Antibody mutations at the strand and helix surface of a Roadblock/LAMTOR2 domain protein

A lone cysteine lies in a β-strand of the target, a Roadblock/LAMTOR2 domain-containing protein from Fibrobacterota (the sequence may represent a single domain). The starting antibody Fv was modelled against this strand and the neighbouring helices. All structures and binding effects described here were computed, and none was measured.

Target sequence: MRDLLEKALNKGLGVSFTTEGGFAVIRITKGTEVVASCSLGSADFRTSVEDSLQSLLLDLERKGL

Starting Fv: VH: QVQLKESGPGLVAPSQSLSITCTVSGFLLTLDGISWIRQPPGKGLEWLGVIYQFGDTDYNSAFLSRLSISKDNSKSQVFLKMNSLQTDDTAIYYCVRTRSPSQKVWGAGTTVTVSS VL: DVLMTQTPLSLPVSLGDQASISCRSSQSLLNIFGYDSLEWYLQKPGQSPQLLIYKASRRFSGVPDRFSGSGSGTDFTLKINRVEAEDLGLYYCFQDLHTPATFGGGTKLEIK

Folding the sequences together gives this model.
């Protein structure tokens, strides 16, 4: 987790956690723009967050962000 | 509960267009992407493409000229359209919630037969 | 496109045997986080594929420990230590690190 957040910050990306429509949500931002998001499962929050964050960051890497 | 359900025409004539709808529940299309995968009878799985939460898409280059994926977020529906069908497009078509591997959810699939 | 080559295509076994399935990718699946973006799926007759292994070696929740994944870069192996009847079916390796995402050709695990 710590290393993932550090990699995101080093790329100038923000990471936020919120709720939307009854879902827990992770968002990745570049400046004020949301560039990636997903809903989070509640059953294993820590593992779900790590796997989700890795997946979002890989998607952004693939897109050149 | 996260669920995906594909609904398609069953039987389609060659040279016509295929339209399949994936109806989702238990998550928002504004937050998660949807992939399409097919499996011809007696053959392997074939990735067709993906629509991401913001509406951007990636396609398998083998299908790029005749495949489009779109969605209606408010209806919780994703649409697959494939033109110029041939008999080798006969397959089970799946929609899959795209996210980390441990959190993917597959639909049950819908069979499409391309025959005269 | 990344070509995923599975061997063997058919793997006849007796129950209790060890089974081994190989997957080779035409490009490295090692990502920027230092793990391999390689998944293994089992598809039983009449069912959608189900995840067995992700990140090349991590078992999905509820998958028995007789399943193990190994390898890195371009060479990967799925092993089943003692095959049970419920393990029979079609096995696929899969990557979506590189676009388009691609599956291996499949391996049918079946009784001799």
């Amino acid at each position: 987790m710590r290393d993932l957040l550090e990699k995101a910050l080093n790329k100038g990306l923000g990471v936020s956690f919120t709720t939307e429509g009854g879902f827990a949500v992770i968002r990745i931002t570049k400046g004020t723009e949301v560039v990636a998001s997903c809903s989070l499962g509640s059953a294993d929050f820590r593992t779900s967050v790590e796997d989700s964050l890795q997946s979002l960051l890989l998607d952004l890497e693939r897109k050149g962000l | 509960q996260v669920q995906l359900k594909e609904s398609g025409p069953g039987l389609v004539a060659p040279s016509q267009s295929l339209s399949i709808t994936c109806t989702v529940s238990g998550f928002l299309l504004t937050l998660d992407g949807i992939s399409w995968i097919r499996q011809p009878p007696g053959k392997g799985l074939e990735w067709l493409g993906v629509i991401y939460q913001f509406g951007d898409t990636d396609y398998n280059s083998a299908f790029l000229s005749r495949l489009s994926i779109s969605k209606d977020n408010s209806k919780s529906q994703v649409f697959l359209k494939m033109n110029s069908l041939q008999t080798d497009d006969t397959a089970i078509y799946y929609c899959v919630r795209t996210r980390s591997p441990s959190q993917k959810v597959w639909g049950a699939g819908t069979t499409v037969t391309v025959s005269s | 496109d990344v070509l995923m080559t599975q061997t063997p295509l058919s793997l006849p076994v007796s129950l209790g045997d060890q089974a081994s399935i190989s997957c080779r990718s035409s490009q490295s699946l090692l990502n920027i986080f230092g793990y391999d973006s390689l998944e293994w799926y089992l598809q039983k007759p009449g069912q959608s594929p189900q995840l067995l292994i992700y990140k090349a070696s991590r078992r999905f929740s509820g998958v028995p420990d007789r399943f193990s994944g190994s390898g890195s870069g371009t060479d990967f192996t799925l092993k089943i230590n003692r095959v049970e009847a419920e393990d029979l079916g079609l096995y696929y390796c899969f990557q979506d690190l590189h676009t388009p995402a691609t599956f291996g050709g499949g391996t049918k695990l079946e009784i001799k």

Heavy- and light-chain residues carry the prefixes H: and L:, and target residues carry none. Numbering is sequential along each chain. Each mutant was made from, and compared with, the best design so far, called the incumbent.

1. H:Q53T + L:F33L had no appreciable predicted effect, and the starting design remained the incumbent. In CDR-H2, glutamine had hydrogen-bonded to the backbone of S37, which the shorter threonine only grazed. In CDR-L1, phenylalanine had covered a helical patch formed by L4, K7, Q54, L57 and L58. Leucine kept L4, Q54 and L58, suggesting that a smaller hydrophobic group could serve there.

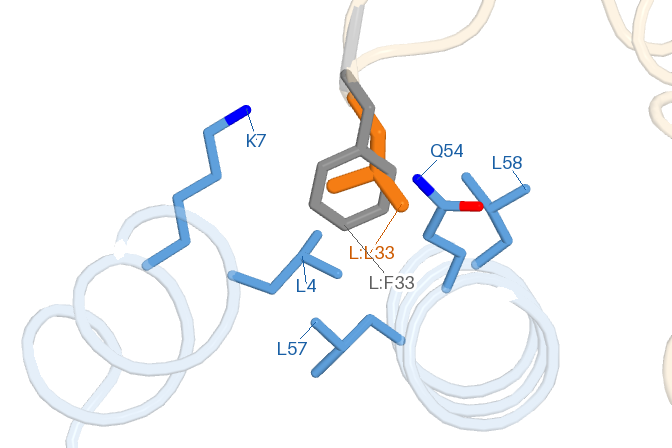
L:F33L beside target L4, K7, Q54, L57 and L58, with the old side chain in gray, the new in orange and target residues in blue. In every panel, a dashed line is a polar contact in that particular model; a bond that most other predictions lack is treated as absent in the text.

2. H:L31V + H:Q103D was a better predicted binder and became the incumbent. Valine in CDR-H1 kept the leucine's contact with V25, reached C38 and formed a backbone hydrogen bond with S37. Its neighbour H:D32 gained contact with C38 and a bond to the S39 backbone, so the smaller residue may have let the loop settle against the strand. In CDR-H3, H:D103 gave up the glutamine's bonds to S48 and S52 and lay against G41. Neither mutation was tested alone.

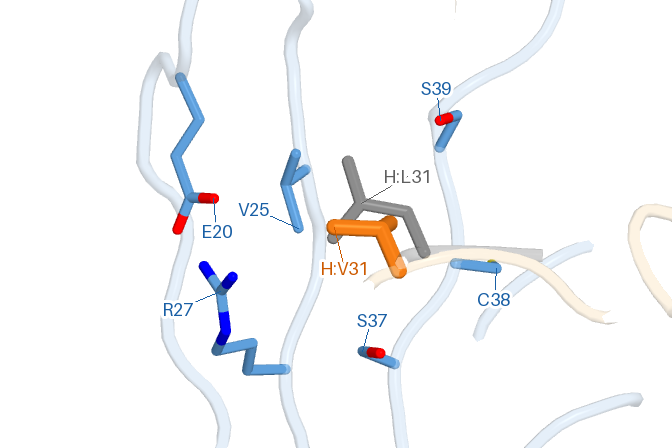
H:L31V with target V25, S37, C38 and S39.

3. For H:R99G + L:T99L the predicted effect was positive, and both mutations were carried forward. The CDR-H3 arginine had by then only brushed C38 and S55, so glycine, which stayed near S55, sacrificed little. In CDR-L3, threonine had made no lasting contact, whereas leucine rested against R62, plausibly along its aliphatic stem. H:D103 gained a bond to S52, while the H:F54 contact with A36 and the L:L97 backbone bond to R62 were lost.

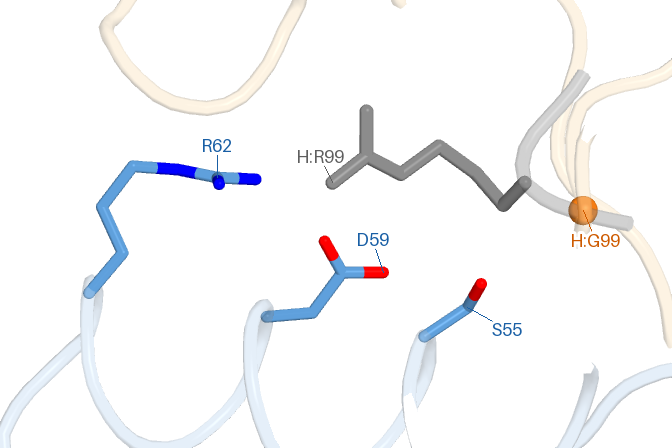
H:R99G with target S55, D59 and R62.

4. H:Q53E + L:L99R was superior by the score and took over as incumbent. Glutamate kept the bond to the S37 backbone and exchanged a side-chain bond for close packing. L:R99 still lay against R62, although this brought two positive charges together. CDR-H3 gained a backbone bond from H:G99 to S55 and contacts from H:S100 to S52 and H:S102 to D51, while H:D103 lost its bond to S52. This closer fit to the helix may have mattered more than either new side chain.

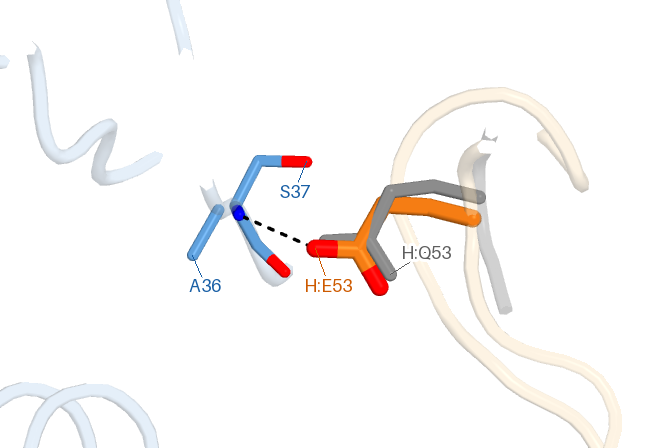
H:Q53E with target A36 and S37.

5. H:G99R + L:S37W scored level with the incumbent and was not retained. The restored arginine traded the glycine's backbone bond to S55 for bonds to the S37 and S39 backbone and contact with C38 and S39. In CDR-L1, tryptophan spread over Q54, S55 and L58, where serine had scarcely reached L58. Both bulky residues were accommodated, but their added contacts brought no net predicted gain.

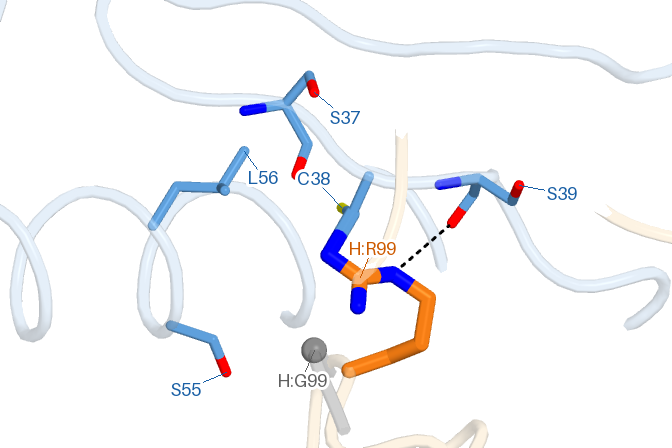
H:G99R with target S37, C38, S39 and S55.

6. H:G26T + L:F33G gave a poorer predicted binder and was discarded. At H:26, both residues made only glancing contact with F23. Removing the L:F33 ring, however, uncovered the helical patch and left just a faint contact with K7, and L:N31 and L:I32 both lost L58. The missing hydrophobic packing was the likelier cause, and new contacts elsewhere, including a bond from H:R97 to S39, did not compensate.

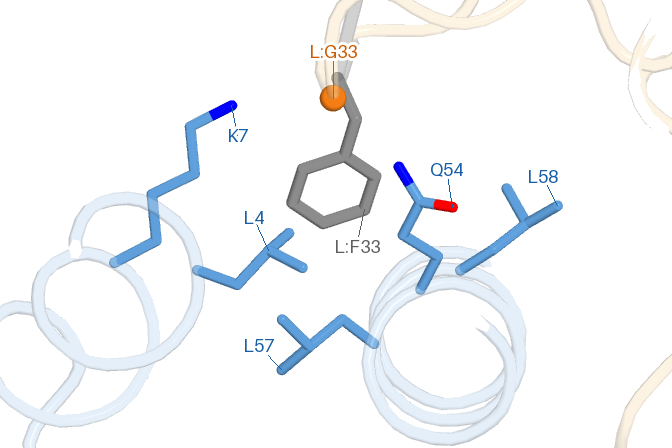
L:F33G with target L4, K7, Q54, L57 and L58.

7. The predicted effect of H:Y52W + L:F33Y was negative, leaving the incumbent in place. Tryptophan in CDR-H2 kept the tyrosine's contact with K63 and added D59. L:Y33 reached E61 but left Q54, and L:I32 lost L58 as L:L97 gained it. The larger side chains may have disturbed the fit, although the contacts did not show which was responsible.

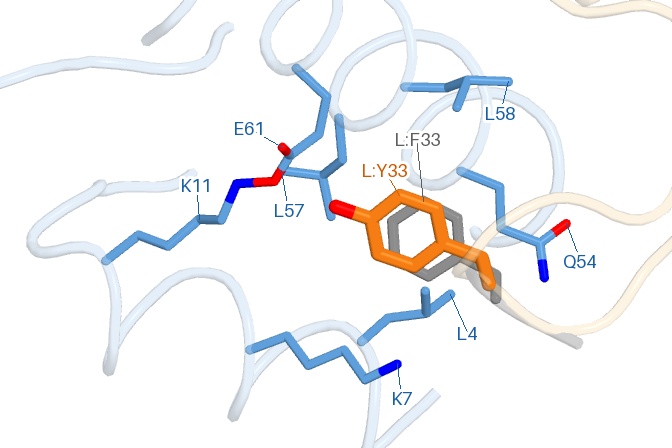
L:F33Y with target L4, K7, Q54, L57, L58 and E61.

8. H:D32L + H:Y52Q was far inferior by the score and was rejected. Aspartate had hydrogen-bonded to both the backbone and the side chain of S39. Leucine, whose side chain cannot form such bonds, kept only the contact with C38. Glutamine scarcely reached K63, against which the tyrosine ring had rested, and H:G99 lost its bond to S55. Weakening the hold on both strand and helix probably explained the size of the drop.

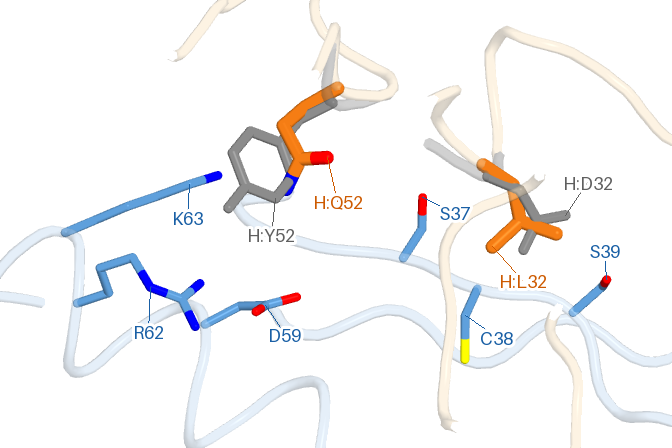
H:D32L + H:Y52Q with target S37, C38, S39, D59, R62 and K63.

9. H:Y52I + H:G99N was a poorer predicted binder and was set aside. Asparagine preserved the backbone bond to S55 and added contact with C38. Isoleucine, however, only skimmed K63, and the salt bridge from H:D56 to that lysine disappeared. The tyrosine ring may have helped position K63 for its acidic partner, a task that hydrophobicity alone did not seem to fulfil.

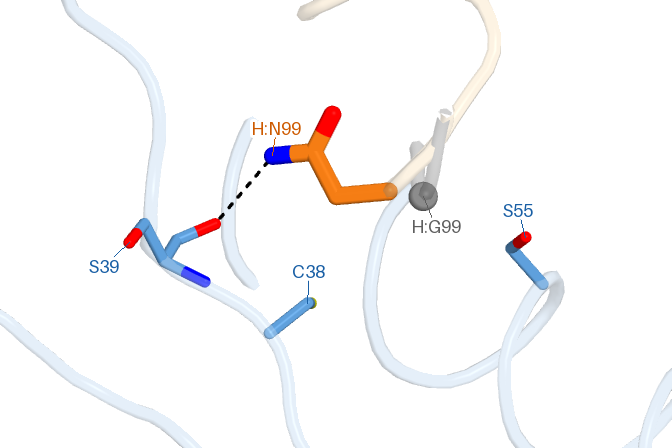
H:G99N with target C38, S39 and S55.

10. With H:D32E + H:Y52V the predicted effect was strongly negative, and the incumbent stood. Glutamate reproduced the aspartate's contacts with C38 and S39, but valine made no stable contact with the target. The H:D56 salt bridge was again lost, as were the H:G99 bond to S55 and the L:I32 contact with L58. These losses pointed towards the missing tyrosine, although a cost from the longer acid could not be excluded.

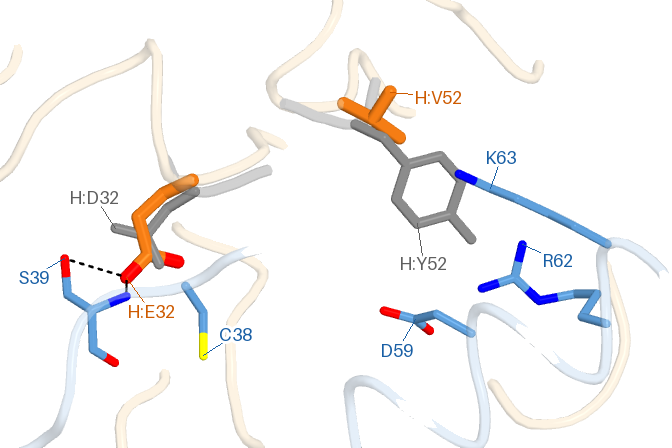
H:D32E + H:Y52V with target C38, S39, D59, R62 and K63.

11. H:D32H + H:E53Q proved inferior by the score and was dropped. Histidine kept the aspartate's contacts with C38 and S39, and glutamine bonded to both the backbone and the side chain of S37. Two negative charges were removed, and H:S100 and H:S102 no longer nestled against S52 and D51, respectively. The contacts at the mutated positions did not themselves explain the decline.

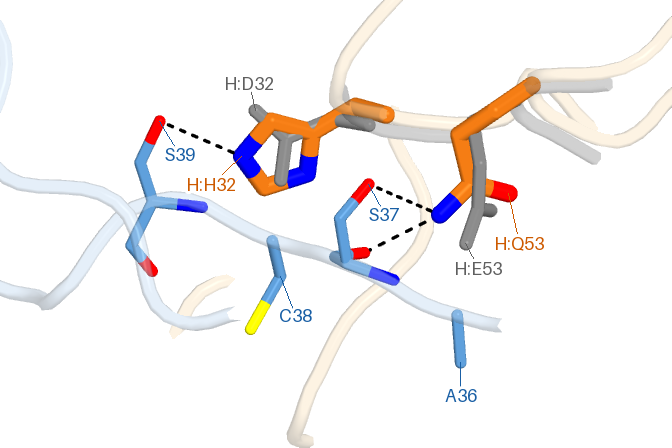
H:D32H + H:E53Q with target A36, S37, C38 and S39.

12. H:F54Y + L:N31K had a negative predicted effect and was not kept. Tyrosine in CDR-H2 retained the phenylalanine's contacts with V34 and V35 and added A36. Lysine in CDR-L1 stayed against L58 and formed a salt bridge with E61, but it also approached the like-charged K7, and L:I32 lost both L58 and E61. Repulsion and lost packing may have outweighed the new ion pair.

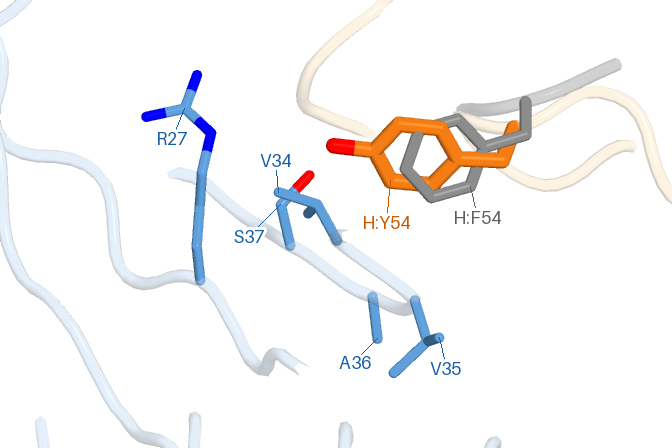
H:F54Y with target R27, V34, V35, A36 and S37.

13. H:D32H + L:F33W was a much poorer predicted binder and was also rejected. Histidine again preserved the contacts with C38 and S39. Tryptophan kept L4, K7 and L57 but shifted towards K11, abandoning Q54 and L58, and L:I32 lost L58 too. A new salt bridge from L:D96 to R62 did not rescue the design. The drop exceeded that of mutant 11, which shared H:D32H, suggesting that the indole was too large for the patch.

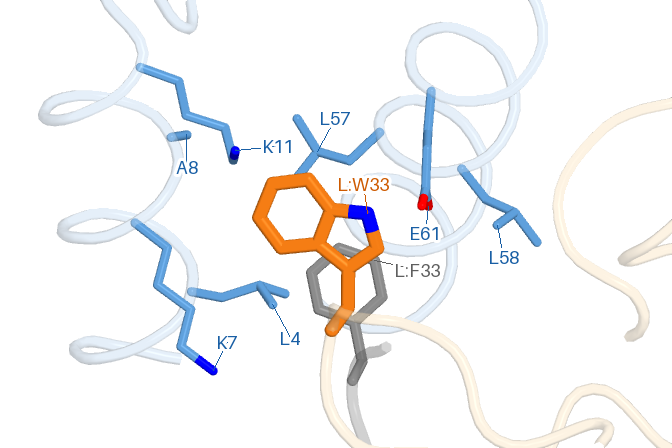
L:F33W with target L4, K7, K11, L57 and L58.

14. H:D56N + L:Y35F was inferior by the score, so the incumbent was retained. Neutral asparagine in CDR-H2 could not maintain the salt bridge and made only slight contact with K63. Phenylalanine in CDR-L1 lay against Q54 as tyrosine had, though L:I32 lost L58. Loss of the ion pair was the simplest explanation, but the missing hydroxyl may have contributed.

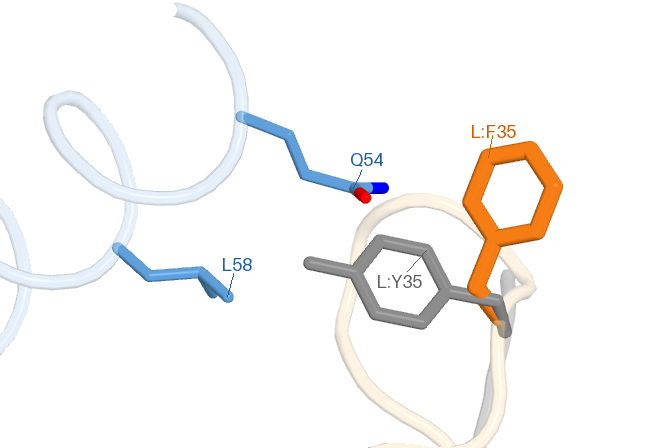
L:Y35F with target Q54 and L58.

15. For L:Y35N + L:R99F the predicted effect was neutral, and the incumbent was unchanged. Asparagine replaced ring packing against Q54 with a hydrogen bond, and L:N31 also bonded to Q54. Phenylalanine kept the contact with R62 without the like-charge pairing. Both positions appeared tolerant, unless a gain at one masked a loss at the other.

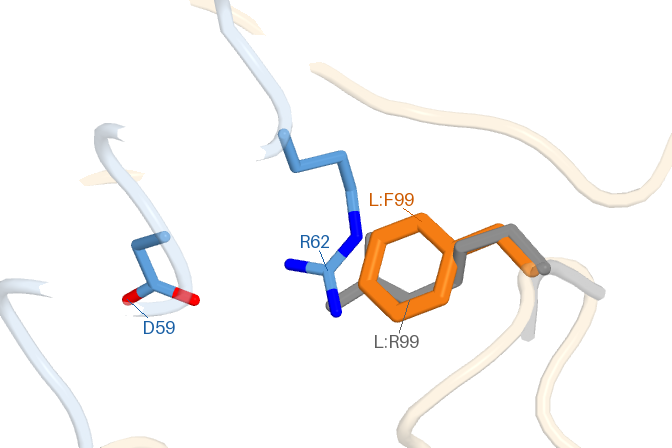
L:R99F with target D59 and R62.

The best design overall was mutant 4, a far better predicted binder than the start, with a confidently modelled interface. It carried H:L31V + H:Q53E + H:R99G + H:Q103D + L:T99R.

Final Fv: VH: QVQLKESGPGLVAPSQSLSITCTVSGFLLTVDGISWIRQPPGKGLEWLGVIYEFGDTDYNSAFLSRLSISKDNSKSQVFLKMNSLQTDDTAIYYCVRTGSPSDKVWGAGTTVTVSS VL: DVLMTQTPLSLPVSLGDQASISCRSSQSLLNIFGYDSLEWYLQKPGQSPQLLIYKASRRFSGVPDRFSGSGSGTDFTLKINRVEAEDLGLYYCFQDLHRPATFGGGTKLEIK

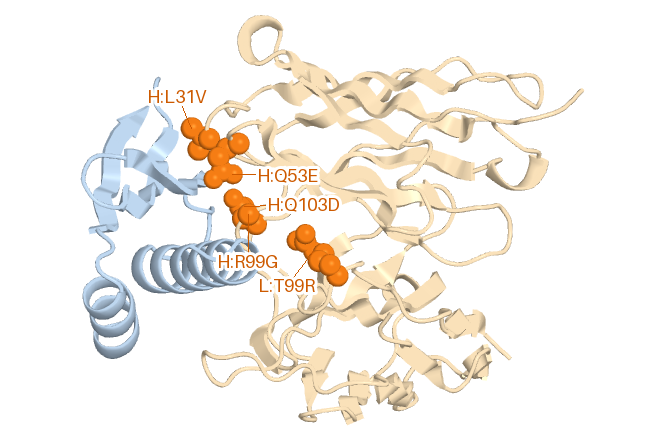
The whole final complex, with the target in pale blue, the binder in pale orange and side chains that differ from the start as orange spheres.

Because mutations came in pairs, preferences at single positions remained inferences. Along the strands, the predictions favored a compact hydrophobic residue at H:31 against V25 and C38, aspartate at H:32 bonding to S39, and glutamate at H:53 beside S37, with H:F54 covering V34 and V35. On the helices, they favored tyrosine at H:52 and an acid at H:56 to hold K63, and phenylalanine or possibly leucine at L:33, with L:I32 against L58. D51 was met throughout by positive charges in the starting and final models, supplied by L:K55 and L:R58, which were never varied. There was more latitude at H:99, at L:35 and at L:99, where leucine, arginine and phenylalanine all reached R62.

The predictions argued against replacing H:D32 or H:Y52, neutralizing H:D56, placing a positive charge near K7, and either removing or enlarging the L:F33 side chain. Overall, they favored a close fit to the strand around C38, a paired charge at K63 and a moderately sized hydrophobic group between L4 and L58.